User: How does this nanobody sit on its target, an SCP2 domain-containing protein from Gammaproteobacteria?

Target: MKVRQIAAIVALLSAPYYAQACLADGGVDGAIFASPAGTFEVAVAFHQAQKQGEISRSNQANWLTVQFLLMQKLQAGYSNQVFDVTLFDMAGQHFYRLIGDGKQVRLLPHEIPNKDYAEVVVTDVDVLTAMVRGKLSFSQAQTLGVVFNAEVSTPFEHLMQKSFS

Starting binder: QVQLQESGGGLVQAGGSLRLSCAASGSIEIINEMGWYRQAPGKQREFVAISYNGKLYNAGSVKGRFTISRDNAKNTVYLQMNSLEPEDTAVYYCNVYYKSNDYWGQGTQVTVSA

Here is the predicted structure of the unmutated complex.
């Protein structure tokens, strides 16, 4: 009995975006997390990076300043990349939409998507803080595991790597 | 520990002007990042203007009407608000980023009557 329950939990964890897709479609079946796939991994990685002194946790993080600085950097590096990426801030528990339309890049707040959570980029406001202030490159953040799933969009991933090198 | 004091809010008629100030105090050195944010009743807080590493920026919605300025010797940032409209009614907050921490003021009320 316990072995079958463990196997079911492991199967859900080993196929995370199918479970997240079912949750997004309103089919809740004992899912442990409402958060996008990779949120737990980012949380663990963030804690480790913080203990190693590579990232700081802000007590009253100012996402509005981070949004502004992020967009200044991306607009300066932007040329004609086309993408439409959903971004999840783990600490704030907020979804954002980052859109390159071939002419400019824009960041929009938006509600939880009705679509597949497997295509969400997961990170944290304090990771973005370190990046916009030149203390962490995007590639370093990916290596630390504090940015998850950026490869869902190659143009986005490359713009981020270029802008935060 | 940094403490922030906003001042200069109040009641003003449409078309009028106000000057907000935010002084950072405590055992601190030069702060390179100070900004203004606002929250209208029933709305989310929004960006207004920032002083960042010697550069000054404002939100598009207040461009040409609001001017951010800075006095480095006093660790003080100012927001000159001209041609005020009823839509500018909000609590205005100062924020600074210093030694990897964000600090917020308690806010100053700006009310613009028609």
């Amino acid at each position: 009995m316990k072995v079958r329950q463990i196997a079911a939990i492991v199967a859900l964890l080993s196929a995370p975006y199918y479970a997240q897709a079912c949750l997004a479609d309103g089919g809740v079946d004992g899912a442990i997390f409402a958060s996008p796939a990779g949120t737990f991994e980012v949380a663990v990685a963030f804690h480790q990076a913080q203990k190693q002194g590579e990232i700081s946790r802000s007590n009253q993080a100012n996402w509005l300043t981070v949004q502004f600085l992020l967009m200044q950097k991306l607009q300066a590096g932007y040329s004609n990349q086309v993408f439409d990426v959903t971004l999840f801030d783990m600490a704030g528990q907020h979804f954002y939409r980052l859109i390159g339309d071939g002419k400019q890049v824009r960041l929009l707040p938006h509600e939880i998507p009705n679509k597949d959570y497997a295509e969400v980029v997961v990170t944290d406001v304090d990771v973005l803080t370190a990046m916009v202030r030149g203390k962490l490159s995007f590639s370093q953040a990916q290596t630390l595991g504090v940015v998850f799933n950026a490869e869902v969009s190659t143009p986005f991933e490359h713009l981020m790597q270029k802008s935060f090198s | 520990q940094v403490q922030l004091q906003e001042s200069g809010g109040g009641l003003v008629q449409a078309g009028g002007s106000l000057r907000l100030s935010c002084a950072a105090s405590g055992s601190i050195e030069i702060i390179n990042e100070m900004g203004w944010y606002r929250q209208a009743p029933g709305k989310q807080r929004e960006f207004v203007a920032i002083s960042y590493n010697g550069k000054l920026y404002n939100a598009g919605s207040v461009k040409g009407r609001f001017t951010i300025s800075r006095d480095n010797a006093k660790n003080t940032v100012y927001l000159q608000m001209n041609s005020l409209e009823p839509e500018d009614t909000a609590v205005y907050y100062c924020n600074v980023y210093y030694k990897s921490n964000d600090y917020w003021g308690q806010g100053t009320q700006v009310t613009v009557s028609a």

Expert: Structures and outcomes here are all computed, not measured. Numbering runs sequentially along each chain, without an antibody scheme.

The binder's F47, I50 and Y57 gather around target F68, while its R45 and Y52 rest against target L64 and L69, respectively. Binder E33 forms a salt bridge with target R133, which Y97 in CDR3 also touches. Binder Y37, N95, D102 and W104 meet the target loop at N62.

User: What does D102N do in CDR3?

Expert: It is predicted to be beneficial and becomes the reference. Binder D102 hydrogen-bonds to the backbone of target N62, whereas N102 bonds to that of Q60. A neutral amide, able to donate hydrogen bonds, may suit this loop better than a carboxylate.

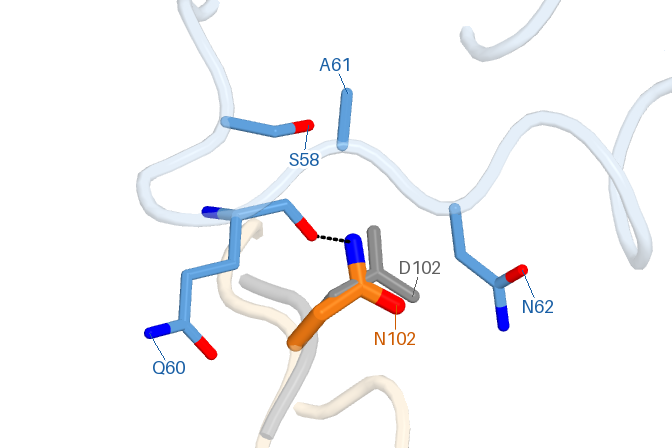
D102N beside target Q60 and N62, with the old side chain gray, the new orange and target residues blue. Throughout, dashed lines are the polar contacts of just the one model drawn; the description keeps to bonds found in a majority of the models.

User: And Y52G in CDR2?

Expert: Predicted affinity decreases sharply. Binder Y52 lies against target L69 and R133 and hydrogen-bonds to the V132 backbone. With glycine, no reliable pose emerges, suggesting that the ring supplies important packing.

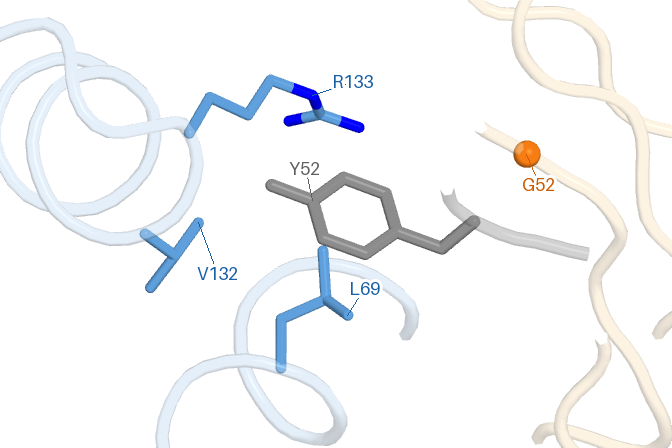
Y52G with target L69, V132 and R133.

User: How does Y57F fare?

Expert: The modelled interaction gets weaker. This CDR2 ring keeps its contact with target F68 but loses Q72, so the hydroxyl probably helps it reach that polar neighbor.

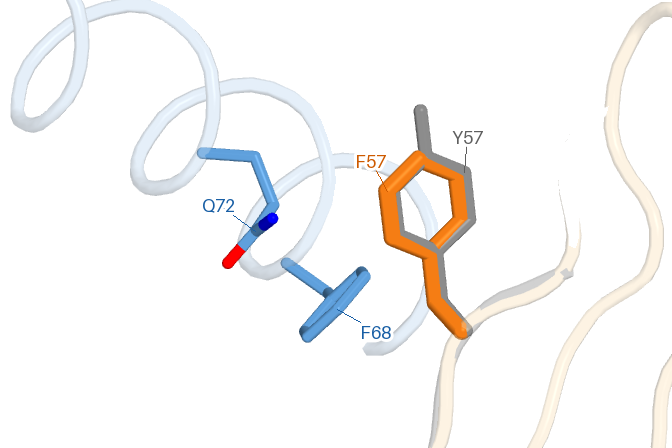
Y57F near target F68 and Q72, with the old binder superposed on the new pose.

User: What about Y57F/Y97I/S100G?

Expert: This candidate is far inferior by the score and cannot be placed confidently. In the reference, binder Y57 meets target F68 and Q72, Y97 meets R133, and S100 grazes S56, S58 and N59. Y57F is unfavorable alone, but the other mutations' shares are unknown.

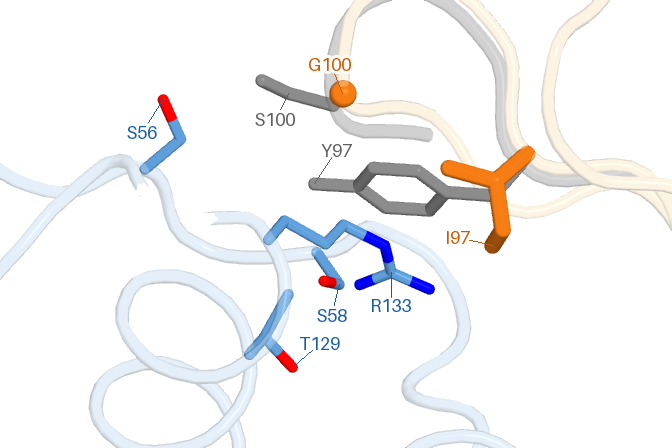
Y97I/S100G overlaid on the reference pose, near target S56, S58, T129 and R133.

User: What happens with N101Y in CDR3?

Expert: It is predicted to be deleterious. Binder N101 only brushes target N59, while tyrosine packs against it. That added contact does not explain the decline.

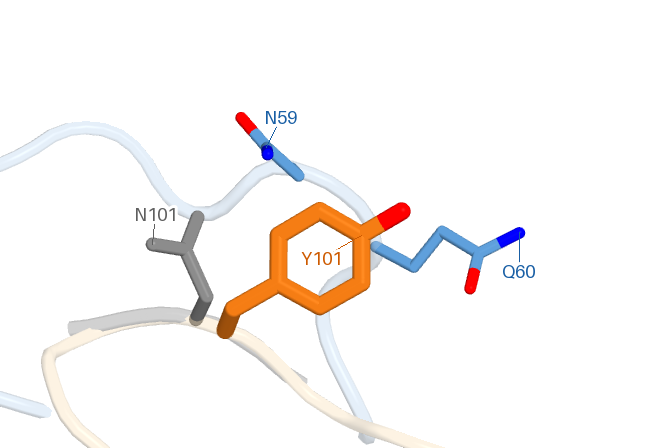
N101Y beside target N59 and Q60.

User: And Y97H?

Expert: Predicted affinity decreases. Histidine still touches target R133, and binder I50 gains contact with target T65. The smaller, more polar ring may be a poorer partner for arginine, though the contacts leave this open.

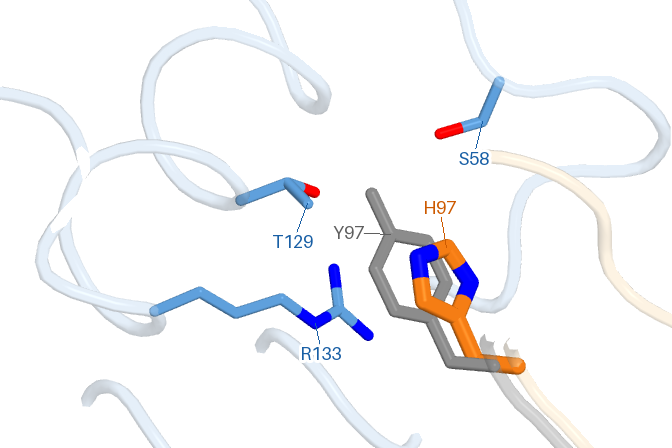
Y97H with target S58, T129 and R133.

User: What does E33W do in CDR1?

Expert: The modelled interaction gets much weaker, with no dependable pose. Tryptophan cannot replace the binder's salt bridge to target R133, so lost charge, added bulk or both could be responsible.

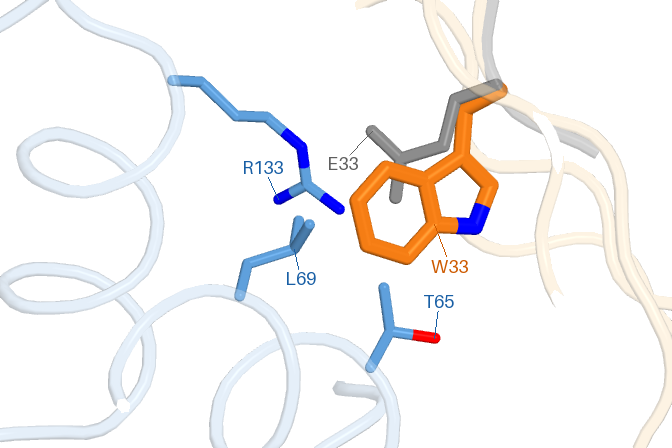
E33W overlaid on the reference pose, near target T65, L69 and R133.

User: How about Y52L/Y97W/N101L?

Expert: The combination is predicted to be strongly deleterious, and its placement is uncertain. It replaces both binder tyrosines touching target R133, plus a residue skimming target N59. No single mutation can be assigned the loss.

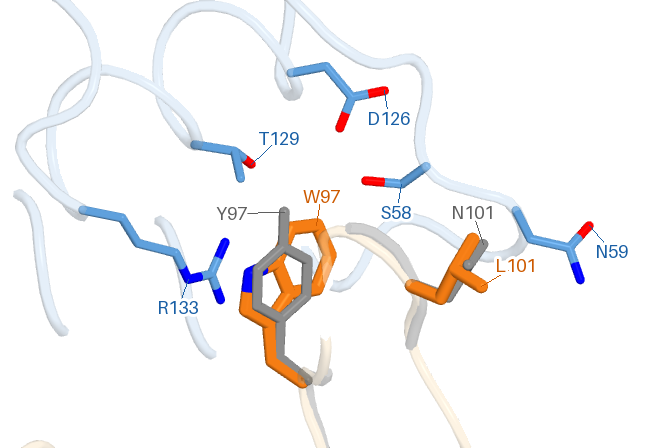
Y97W/N101L overlaid on the reference pose, near target S58, N59, T129 and R133.

User: What about E33A?

Expert: Predicted affinity falls steeply, again without a trustworthy pose. Small alanine fares badly just as bulky tryptophan does, which points to their shared loss of the salt bridge with target R133.

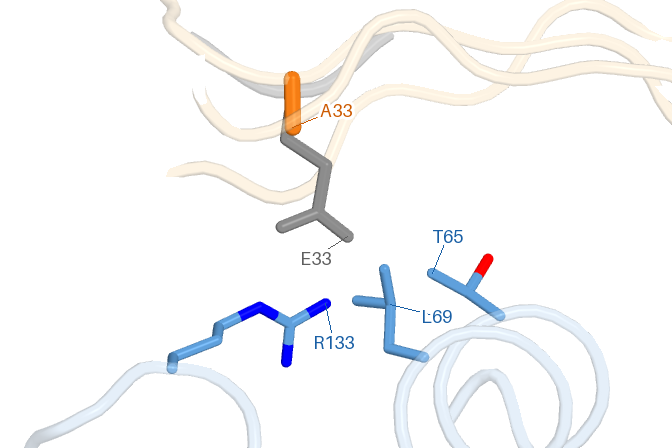
E33A overlaid on the reference pose, near target T65, L69 and R133.

User: And I50V in CDR2?

Expert: It is far inferior by the score. Binder I50 presses against target F68, and valine, one carbon smaller, yields no convincing pose. The fit there may depend on isoleucine's extra reach.

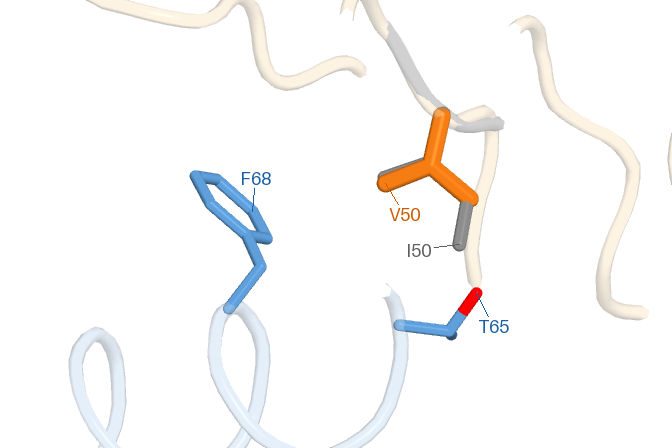
I50V overlaid on the reference pose, near target T65 and F68.

User: What does Y52F do?

Expert: The modelled interaction gets stronger, making this the reference. Phenylalanine keeps the packing against target L69 and R133 but gives up the hydrogen bond to V132. Together with Y52G, this suggests that the ring matters and the hydroxyl is dispensable.

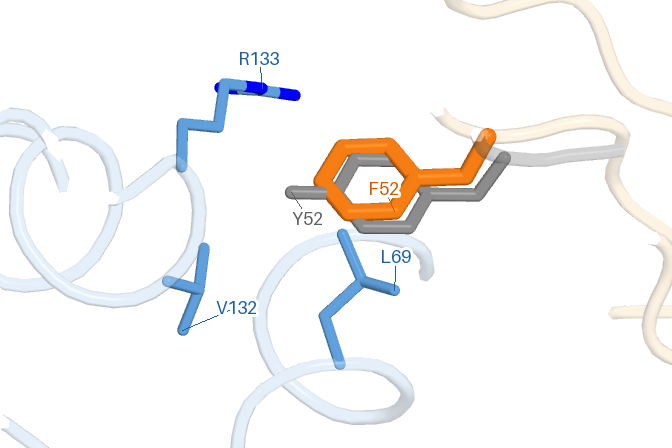
Y52F with target L69, V132 and R133.

User: How does S100L fare in CDR3?

Expert: It is predicted to be neutral, so the reference stands. Binder S100 now hydrogen-bonds to target S56. Leucine packs there instead and adds a main-chain bond with target N59, while binder Y97 gains a hydrogen bond to target R133. The gains and loss may cancel.

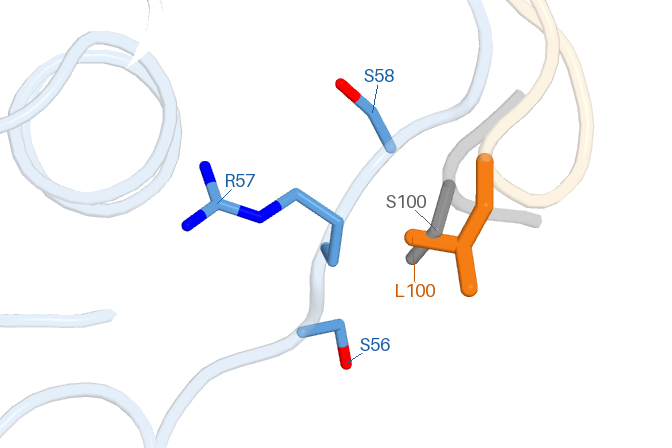
S100L beside target S56, R57 and S58.

User: What about N102D?

Expert: Predicted affinity decreases. Binder N102 hydrogen-bonds with target N59 and Q60, whereas aspartate sits against N62. Binder Y37 also gains packing on N62, but binder N101 loses target N59. This supports the idea that the loop prefers an uncharged residue here.

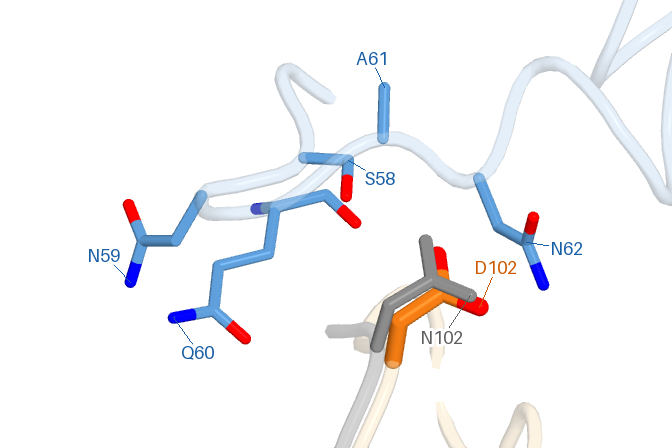
N102D along target N59, Q60 and N62.

User: And S100L/N101T/N102G?

Expert: This candidate is superior by the score and becomes the reference. Binder L100 trades serine's hydrogen bond to target S56 for packing, T101 maintains contact with target N59, and both L100 and G102 bond to N59 backbone to backbone. The bond to target Q60 disappears, but binder N95 gains packing on target N62, and binder Y97 touches and hydrogen-bonds to target S58.

Glycine's flexibility may help the backbones pair. S100L alone makes little difference, and the other two mutations are not isolated, so credit goes to the set.

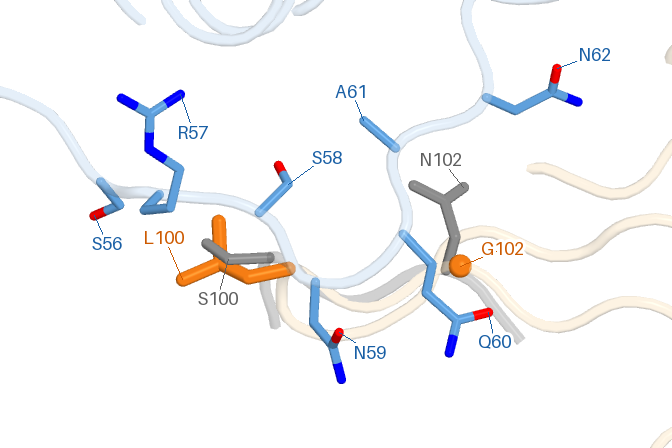
S100L/N102G along target S56, S58, N59 and Q60.

User: What does Y97W do?

Expert: The modelled interaction gets weaker. Tryptophan keeps target S58 and R133 and also reaches A61 and T129, but loses the hydrogen bond to S58. Broader packing apparently does not make up for tyrosine's fit.

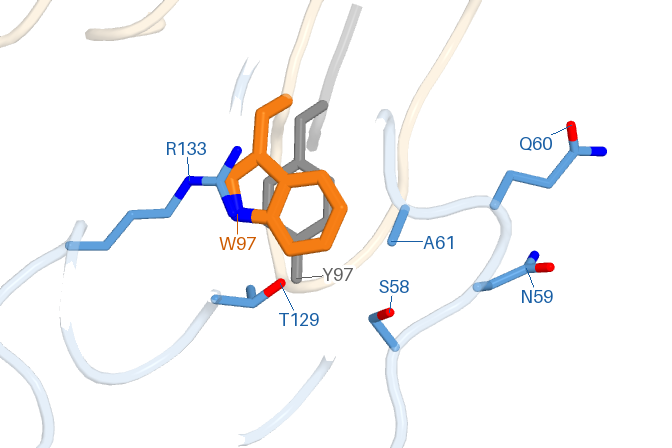
Y97W among target S58, A61, T129 and R133.

User: How about E33A/Y97W/L100Q?

Expert: Predicted affinity decreases greatly, and no reliable pose remains. The mutations remove binder E33, which meets target T65 and R133, Y97, which bonds to target S58, and L100, which rests on target S56. E33A and Y97W are each unfavorable alone, while L100Q's effect is unresolved.

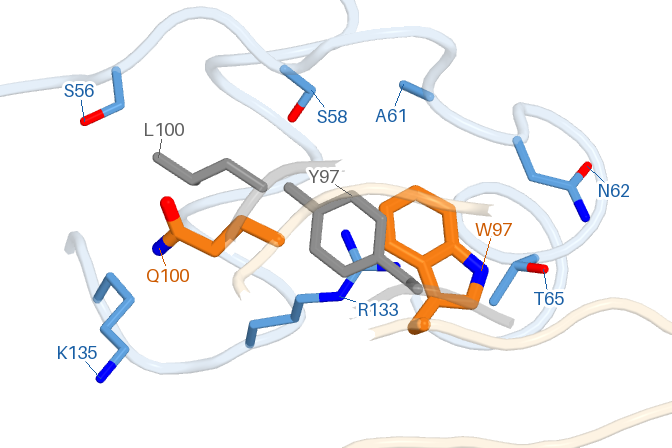
Y97W/L100Q overlaid on the reference pose, near target S56, S58 and R133.

User: Which design comes out best overall?

Expert: The one carrying Y52F/S100L/N101T/D102G relative to the start. It is far superior to the starting design by the score, although its predicted interface is only moderately confident.

Final binder: QVQLQESGGGLVQAGGSLRLSCAASGSIEIINEMGWYRQAPGKQREFVAISFNGKLYNAGSVKGRFTISRDNAKNTVYLQMNSLEPEDTAVYYCNVYYKLTGYWGQGTQVTVSA

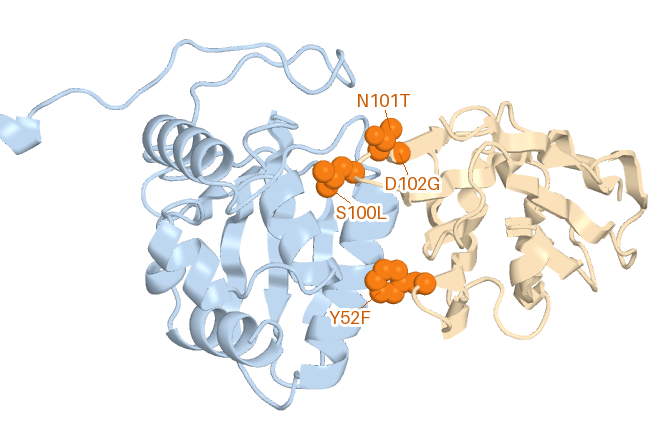
The final complex, with the target pale blue, the binder pale orange and side chains differing from the start as orange spheres.

User: What does this target want from a binder?

Expert: The predictions favor glutamate at binder position 33 to pair with target R133, flanked by phenylalanine at 52 and tyrosine at 97, whose hydroxyl can reach target S58. Around target F68, they favor isoleucine at binder position 50 and tyrosine at 57. Along the target loop, they favor uncharged binder residues at 100 to 102, with leucine, threonine and glycine together allowing backbone pairing with target N59. Binder Y37, R45, F47, N95 and W104 also contact the target but are never varied.

On the binder, the predictions argue against losing the charge at 33, shortening 50, removing the ring at 52 or the hydroxyl at 57, and placing histidine or tryptophan at 97, tyrosine at 101 or aspartate at 102.